# Helix and Loop Against a PPOX-Class Enzyme: Learning an Interface One Substitution at a Time

The target is a probable F420-dependent enzyme of the PPOX class, from Streptomyces; the sequence used here may be a single domain of it. The binder is an 83-residue minibinder. All structures and binding outcomes below are computed, not measured, and whether any of these designs really binds is unknown.

Target sequence: MTTSSSDPVPFADSVRTLLDGKNFASVATLGPDGAPQSSVVWIKREGDTVLFSSTDGRQKVRNLRRDPRISLSVFDLADPYTSVEIRGTAEILPDEGKRLPYELSHKYLGIDPPGEKDDETRVIIRIVPRKIVGFSA

Starting binder sequence: SLADNMNDEDIEELIGDVNAMIAKAKKEPENIDAVKLLMMIMIVVDLIKKSTGKRKKRLQKLFKRLVKAADIVEDANDGDFDL

Co-folded model of the target and the binder:
């Protein structure tokens, strides 16, 4: 069932399972002229929201500060016909302790973050779902 | 796991593919498939966990280079792989 509302939309169990898997998400944001920009991110579900981490200076973060509308698309790597699109609004939260990169590295790789960017500034992008479109026939 | 049933020939092919990906990332970072890069990272990590001795050390060195290549790709493509 597709919901259309200005209020936050809860996740069905099947959507939670898909978001909890080691699947890759494509996120779309709006540039200054309204042109779409998409990129691939790792995600973590937190209740009825979806989080991804970004360094603070990325274009997608600048886009979201200007216009918080975001779309997230994910399909199951093991069964690509199982998919969801989440349309929502983004909240940009500080992540001074870099807890989200740590949690994402453990989710996807099972190790601490291997990168050398310890002095970078990172934020959490929290997607609040407004509309969920899935293949549920 | 992702590295299950890889023989020595499969591992050498993977190493070659990863080296080719690293080289391409340095020359044409905007033309790197993010999903393929992330899958390679996950496979290499899994293979390191299942390896010992000289192979493990070789793969660990390769992984460090792959992570740096991912940084190059992230910067060029507004990506964020959280590595």
């Amino acid at each position: 069932m597709t919901t259309s509302s200005s209020d936050p939309v809860p996740f069905a169990d099947s959507v939670r399972t898909l978001l909890d898997g080691k699947n890759f998400a494509s996120v779309a944001t709006l540039g200054p002229d309204g042109a779409p920009q998409s990129s691939v991110v790792w995600i973590k579900r937190e209740g009825d929201t979806v989080l991804f981490s970004s360094t603070d200076g990325r274009q997608k973060v600048r886009n979201l500060r200007r216009d918080p509308r975001i779309s997230l698309s994910v399909f199951d790597l093991a069964d690509p016909y199982t998919s969801v699109e989440i349309r929502g609004t983004a909240e940009i939260l500080p992540d001074e302790g870099k807890r989200l990169p740590y949690e994402l590295s453990h989710k996807y790789l099972g190790i601490d973050p291997p990168g050398e960017k310890d002095d970078e500034t990172r934020v959490i992008i929290r997607i609040v779902p407004r509309k969920i479109v899935g293949f549920s026939a | 796991s992702l590295a299950d049933n890889m023989n020595d020939e499969d591992i050498e092919e993977l190493i070659g593919d990863v080296n080719a990906m690293i080289a391409k990332a340095k020359k044409e970072p905007e033309n790197i498939d993010a999903v393929k890069l992330l899958m390679m990272i996950m496979i290499v990590v899994d293979l390191i966990k299942k390896s010992t001795g000289k192979r493990k050390k070789r793969l660990q060195k390769l992984f460090k280079r792959l992570v740096k290549a991912a940084d190059i790709v992230e910067d060029a493509n507004d990506g964020d792989f959280d590595l």

This site poses two chemical problems at once. One part is greasy: target residues Phe24, Val40, Trp42, Leu109, Ile111 and Pro114 offer nonpolar surface. The other part is polar and largely positive, with target Arg58, Lys60 and Arg122 close to serines and exposed backbone. The starting binder meets the first mainly with helix 2, helped by Phe63 and Val67 of helix 3. It meets the second with an acidic loop near its C-terminus, including Asp78, Asp80 and Asp82.

Each variant below is built on the current lead, the best design so far, and compared with it. At first, that is the starting design. Substituted residues always belong to the binder.

## Asp71Ser

If Asp71Ser is introduced, the predicted verdict for binding is no change, and the starting design remains the current lead. Position 71 lies on helix 3, where the aspartate only grazes target Lys117. The serine does the same. With so slight a contact to begin with, exchanging a charged side chain for a small polar one probably has little to disturb.

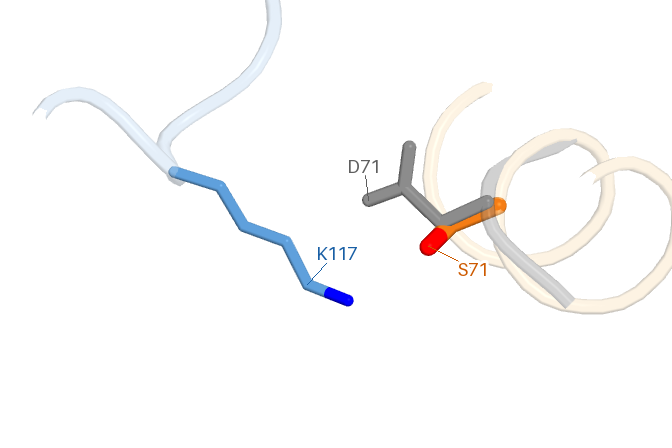
Close-up of Asp71Ser near target Lys117, with the old side chain in gray, the new one in orange and the target's residue in blue. Each close-up shows one of several predicted models, with close polar atoms joined by dashes; the description keeps to bonds found in a majority of the models.

## Val45Tyr

Carrying Val45Tyr, the complex with the target is predicted to be far less stable than the current lead, so the starting design is kept. Val45 sits on helix 2 and rests against target Ile111, a nonpolar match. The tyrosine is much larger and has a polar hydroxyl, and the model cannot place it reliably. A likely reason is that this spot has no room for so large a ring.

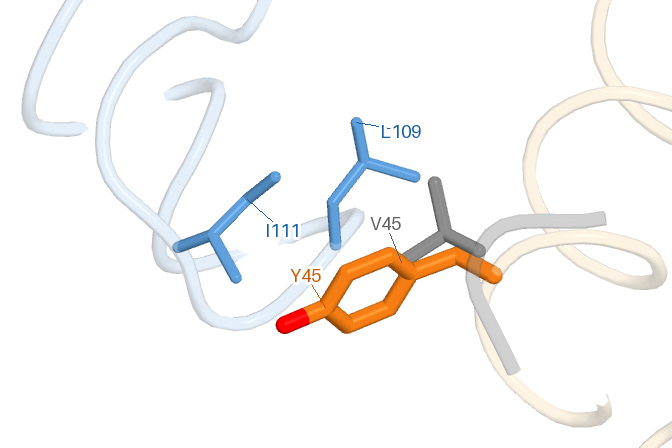
Close-up of Val45Tyr beside target Leu109 and Ile111.

## Ile41Leu + Phe63Lys

Mutant Ile41Leu + Phe63Lys; target binding is predicted to be diminished, and the starting design stays in the lead. On helix 2, Ile41 packs against target Leu109, and its leucine replacement still does. On helix 3, Phe63 covers target Ile111 and Pro114, whereas the lysine makes no lasting contact with the target. Losing an aromatic side chain from a nonpolar surface is the more visible change, but the two substitutions are not tested apart, so the blame cannot be assigned firmly.

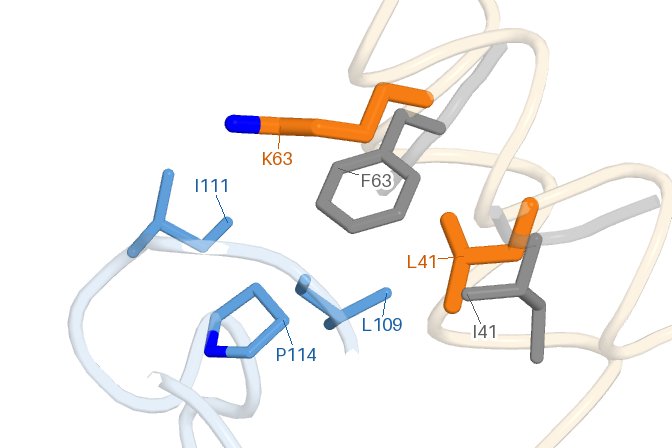
Close-up of Ile41Leu and Phe63Lys, with target Leu109, Ile111 and Pro114.

## Glu74Arg + Phe81Ile

It is through Glu74Arg + Phe81Ile that the binder is modified, and its predicted affinity for the target holds steady; the starting design is still the one carried forward. Glu74, on helix 3, forms a salt bridge with target Lys117. The arginine reverses the charge, which brings it near target Arg58, Lys117 and Arg122, all positive, yet it also pairs with target Glu120 and packs on Arg58. That new pairing may offset the repulsion. In the loop, Phe81 lightly touches target Val40 and Trp42, and isoleucine keeps only the touch on Val40. Nearby, binder Asp82 gains a salt bridge with target Arg58 while binder Asp75 loses its own.

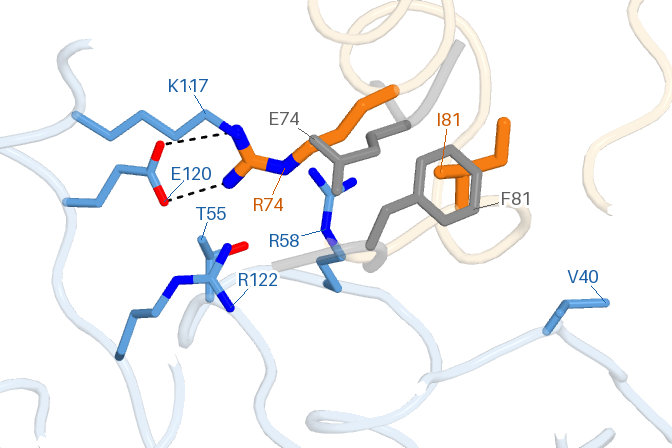
Close-up of Glu74Arg and Phe81Ile, with target Val40, Thr55, Arg58, Lys117, Glu120 and Arg122.

## Asp80Ser

If Asp80Ser is introduced, the verdict for binding is again predicted to be no change, and the lead does not move. In the loop, Asp80 looks busy: it forms salt bridges with target Arg58 and Arg122, hydrogen-bonds to Ser54 and to the backbone of Thr55, and packs on Ser54. The serine keeps just one hydrogen bond, to the backbone of target Ser53. The contacts do not explain why so large a loss costs so little. It is a useful warning that a long list of polar contacts need not mean a large predicted contribution.

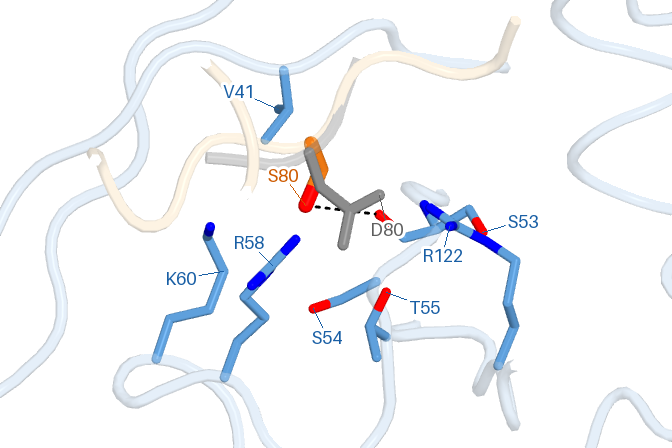
Close-up of Asp80Ser, with target Val41, Ser53, Ser54, Thr55, Arg58, Lys60 and Arg122.

## Glu74Ala

Carrying Glu74Ala, the complex with the target is predicted to be as stable as the current lead, which remains the starting design. The substitution removes the salt bridge to target Lys117 and leaves a small methyl group that just brushes target Arg58. Since neither alanine here nor arginine in the earlier pair shifts the prediction, the charge at position 74 on helix 3 seems to matter little.

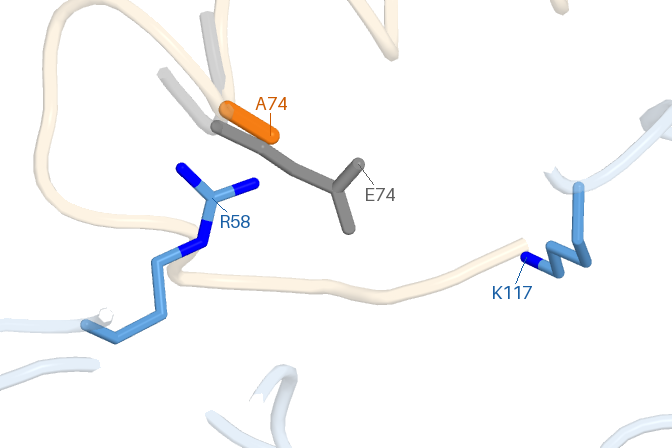
Close-up of Glu74Ala, with target Arg58 and Lys117.

## Gly79Trp + Asp80Phe

Mutant Gly79Trp + Asp80Phe; target binding is predicted to be diminished, so the starting design is retained. Both positions are in the acidic loop. The backbone of Gly79 hydrogen-bonds to target Arg58; with tryptophan there, the backbone bonds to target Lys60 instead. Asp80 gives up its salt bridges and hydrogen bonds, and the phenylalanine merely skims target Val40. Because serine at position 80 is tolerated, losing the aspartate's contacts is not a sufficient explanation. Two bulky aromatic side chains may simply suit this polar edge poorly, though the pair does not show which one matters more.

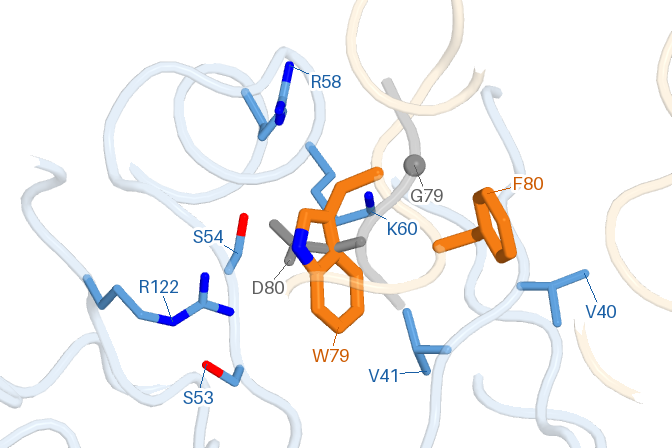
Close-up of Gly79Trp and Asp80Phe, with target Val40, Val41, Ser53, Ser54, Arg58, Lys60 and Arg122.

## Leu38Lys + Met42Ser

It is through Leu38Lys + Met42Ser that the binder is modified, and its predicted affinity for the target falls steeply; the starting design stays in front. Both residues belong to the greasy face of helix 2. Leu38 packs on target Phe24 and Trp42, while the lysine lies against Phe24 and Val40. Met42 packs on target Lys22, Phe24 and Leu109, but the serine only skims Tyr108 and Leu109. The binder also shifts in its modelled position, and the contacts of Asp82 with target Arg122 and of Leu83 with target Trp42 disappear. Placing a charged and a small polar side chain where the target is nonpolar is the probable cause, with the share of each unresolved.

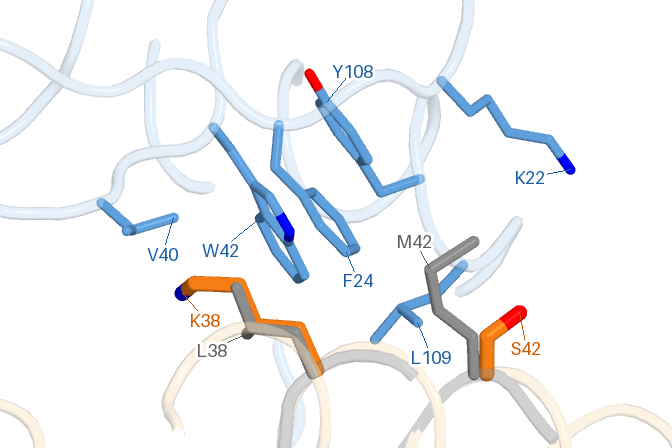
Close-up of Leu38Lys and Met42Ser, with target Lys22, Phe24, Val40, Trp42, Tyr108 and Leu109.

## Ile41Val + Asp78Gly

If Ile41Val + Asp78Gly is introduced, the predicted verdict for binding is impairment, and the starting design is carried forward once more. On helix 2, valine still packs on target Leu109. In the loop, the change is greater: the side chain of Asp78 hydrogen-bonds to target Gln37 and to the backbone of Gln59 and Lys60, and packs on Arg58 and Gln59. Glycine has no side chain to do any of this, and only its backbone bonds, to target Arg58. That loss is a plausible reason, although the shortened residue at 41 could contribute.

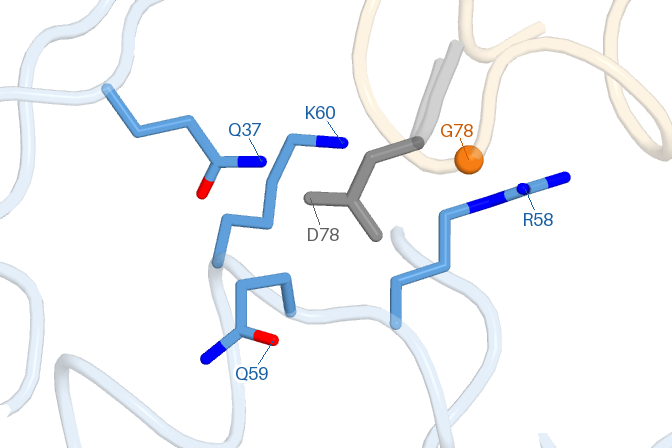
Close-up of Asp78Gly, with target Gln37, Arg58, Gln59 and Lys60.

## Asn19Glu + Asp82Thr

Carrying Asn19Glu + Asp82Thr, the complex with the target is predicted to be more stable than the current lead, and this variant becomes the new lead. Position 19, on helix 1, has no lasting contact with the target before or after. Position 82 is in the loop, where the aspartate hydrogen-bonds to target Ser53, forms a salt bridge with Arg122 and packs on Leu104. The threonine drops both polar contacts and packs on target Pro101 and Leu104. Its methyl group may suit these nonpolar neighbors better than a charge does, but the two substitutions arrive together and the gain cannot be credited to either alone.

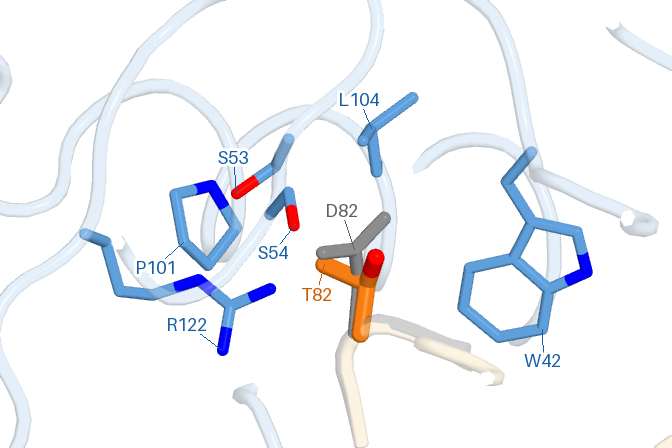
Close-up of Asp82Thr, with target Trp42, Ser53, Ser54, Pro101, Leu104 and Arg122.

## Val35Phe

Mutant Val35Phe; target binding is predicted to be preserved, and the lead with Glu19 and Thr82 stands. Val35 lies on helix 2 against target Phe24 and Val40. Phenylalanine keeps both contacts and adds target Phe75. The larger side chain is still nonpolar, which probably explains why it is accepted, but the extra contact brings no predicted benefit.

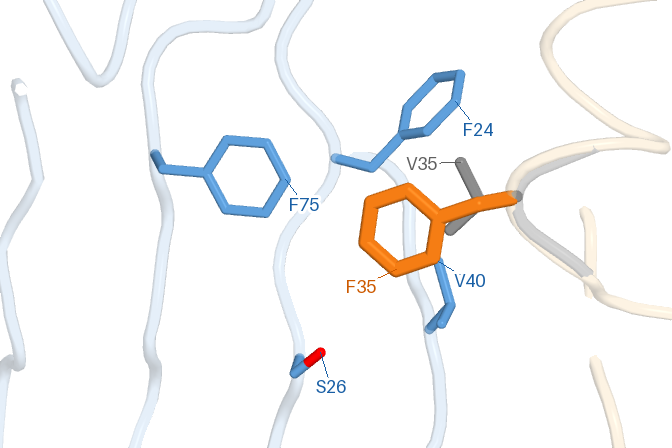
Close-up of Val35Phe, with target Phe24, Ser26, Val40 and Phe75.

## Val45Leu

It is through Val45Leu that the binder is modified, and its predicted affinity for the target falls; the lead is unchanged. In this lead, Val45 packs on target Leu109 and Ile111, and leucine packs on the same two residues. The contacts therefore do not account for the loss. Since the still larger tyrosine also fares badly here, tight space around position 45 is a reasonable inference.

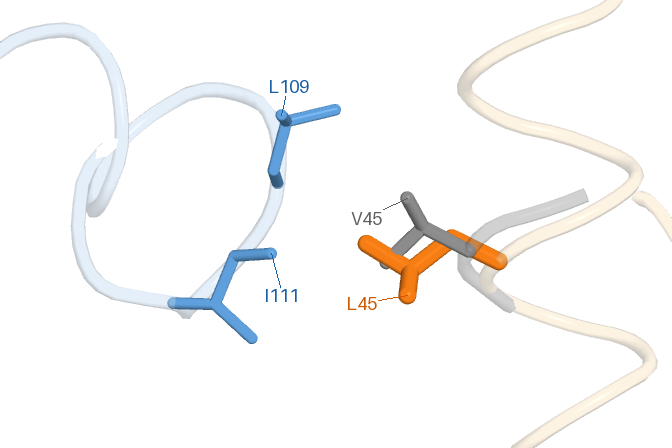
Close-up of Val45Leu, with target Leu109 and Ile111.

## Asp71Tyr

If Asp71Tyr is introduced, the predicted verdict for binding is improvement, and the variant becomes the current lead, adding Tyr71 to Glu19 and Thr82. In the previous lead, Asp71 on helix 3 forms a salt bridge with target Lys117. The tyrosine gives that up and only lightly touches target Gly115 and Glu116. Elsewhere, binder Asp78 and Asp80 each gain a salt bridge with target Lys60, and Asp80 gains a hydrogen bond to Ser54, while Phe63 loses its packing on Ile111. The tyrosine's own contacts are too slight to explain the gain; the added loop contacts may contribute.

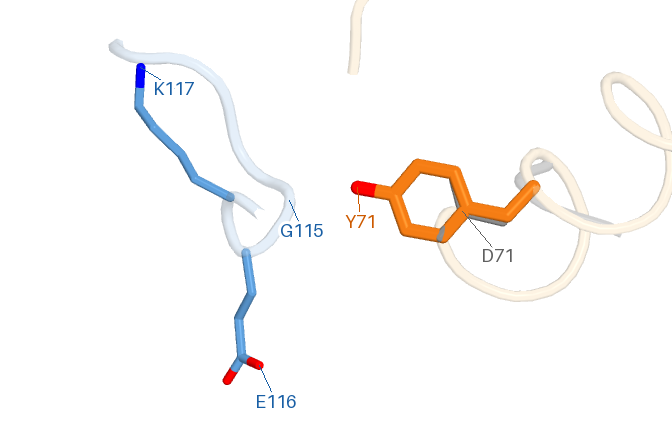
Close-up of Asp71Tyr, with target Gly115, Glu116 and Lys117.

## Asp78Thr

Carrying Asp78Thr, the complex with the target is predicted to be far less stable than the current lead, which is kept. Asp78 now has its salt bridge with target Lys60 as well as its hydrogen bonds to Gln37 and to the backbone of Gln59 and Lys60. Threonine, being uncharged, cannot form the salt bridge, and it only grazes target Gln37, Arg58 and Gln59. The modelled binder shifts too: Tyr71 gains contact with target Gly115 and Phe63 with Ile111, but Ala34, Gly79 and Asp80 each lose a contact. Losing the negative charge beside a basic patch is the likely root of the damage.

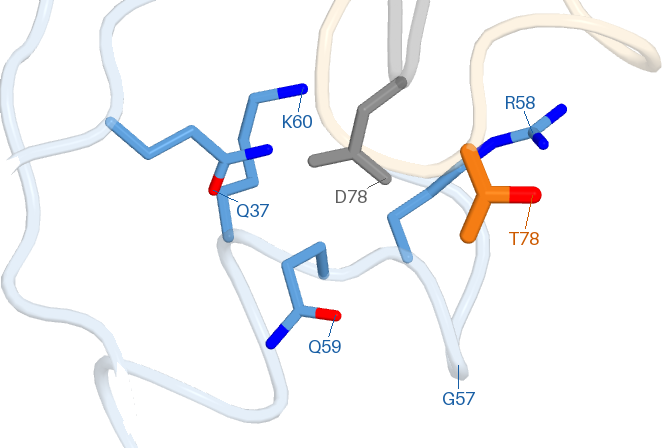
Close-up of Asp78Thr, with target Gln37, Gly57, Arg58, Gln59 and Lys60.

## Val35Phe + Gln60Glu

Mutant Val35Phe + Gln60Glu; target binding is predicted to be preserved, and the lead stays as it is. Phenylalanine at 35 packs on target Phe24, Phe75 and Leu77, giving up Val40. Position 60, on helix 3, has no lasting contact with the target as either glutamine or glutamate. As before, exchanging one nonpolar side chain for another at position 35 appears to be neutral.

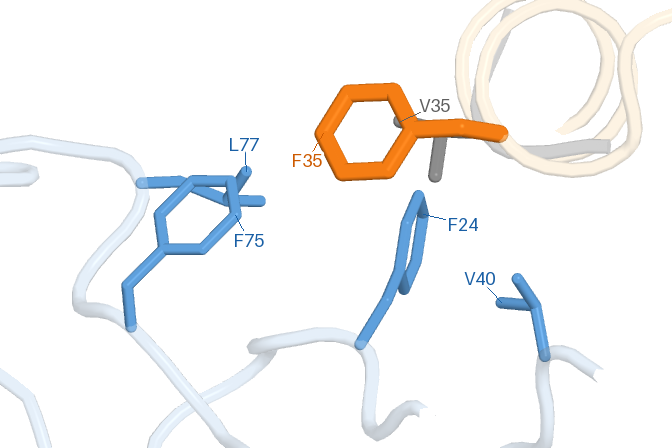
Close-up of Val35Phe, with target Phe24, Val40, Phe75 and Leu77.

## Asp78Glu

It is through Asp78Glu that the binder is modified, and its predicted affinity for the target falls, leaving the lead in place. Glutamate keeps the negative charge and still hydrogen-bonds to the backbone of target Gln59, while the binder's own backbone still bonds to Lys60. It loses the side-chain contacts with target Gln37 and Lys60 and the packing on Arg58. Glutamate is one carbon longer than aspartate, so length as well as charge probably matters here.

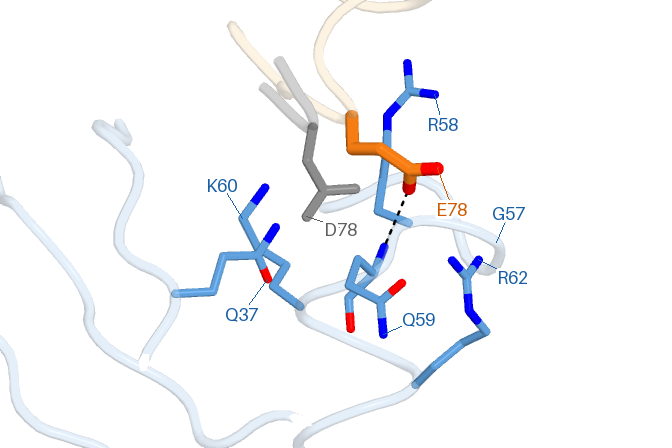
Close-up of Asp78Glu, with target Gln37, Gly57, Arg58, Gln59, Lys60 and Arg62.

## The best design

The best predicted design carries Asn19Glu, Asp71Tyr and Asp82Thr, and it is predicted to bind better than the starting design.

Final binder sequence: SLADNMNDEDIEELIGDVEAMIAKAKKEPENIDAVKLLMMIMIVVDLIKKSTGKRKKRLQKLFKRLVKAAYIVEDANDGDFTL

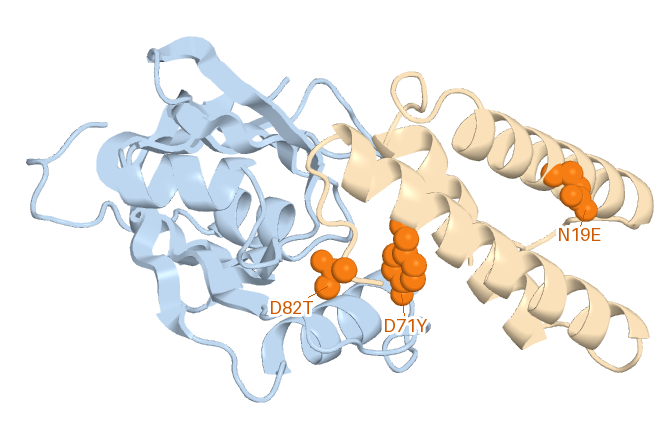
The whole final complex, with the target in pale blue, the binder in pale orange and the side chains that differ from the start as orange spheres.

## What this target wants from a binder

The predictions favor a nonpolar face on helix 2. Positions 38 and 42 do best with leucine and methionine against target Phe24, Trp42 and Leu109; putting lysine and serine there together is heavily penalized. Position 45 favors compact valine over leucine or tyrosine. Position 35 accepts valine or phenylalanine equally. On helix 3, phenylalanine at 63 is the safer choice over target Pro114, although lysine is tested there only alongside a change at 41.

In the loop, position 78 is the clearest polar requirement. Aspartate is favored over threonine and glutamate, and the paired glycine variant points the same way. Position 80 is more forgiving: serine is neutral in the starting design, though that is not retested once the contact with target Lys60 appears. Bulky aromatics at 79 and 80 together are best avoided. Threonine at 82 is favored only in company with glutamate at 19, so its own value remains open.

At the edge of helix 3, tyrosine at 71 is favored while serine is neutral, and the charge at 74 appears dispensable. The broader lesson is to match greasy with greasy, respect tight spaces, and keep a well-placed acid near the basic patch, without assuming that every drawn salt bridge strengthens the predicted binding.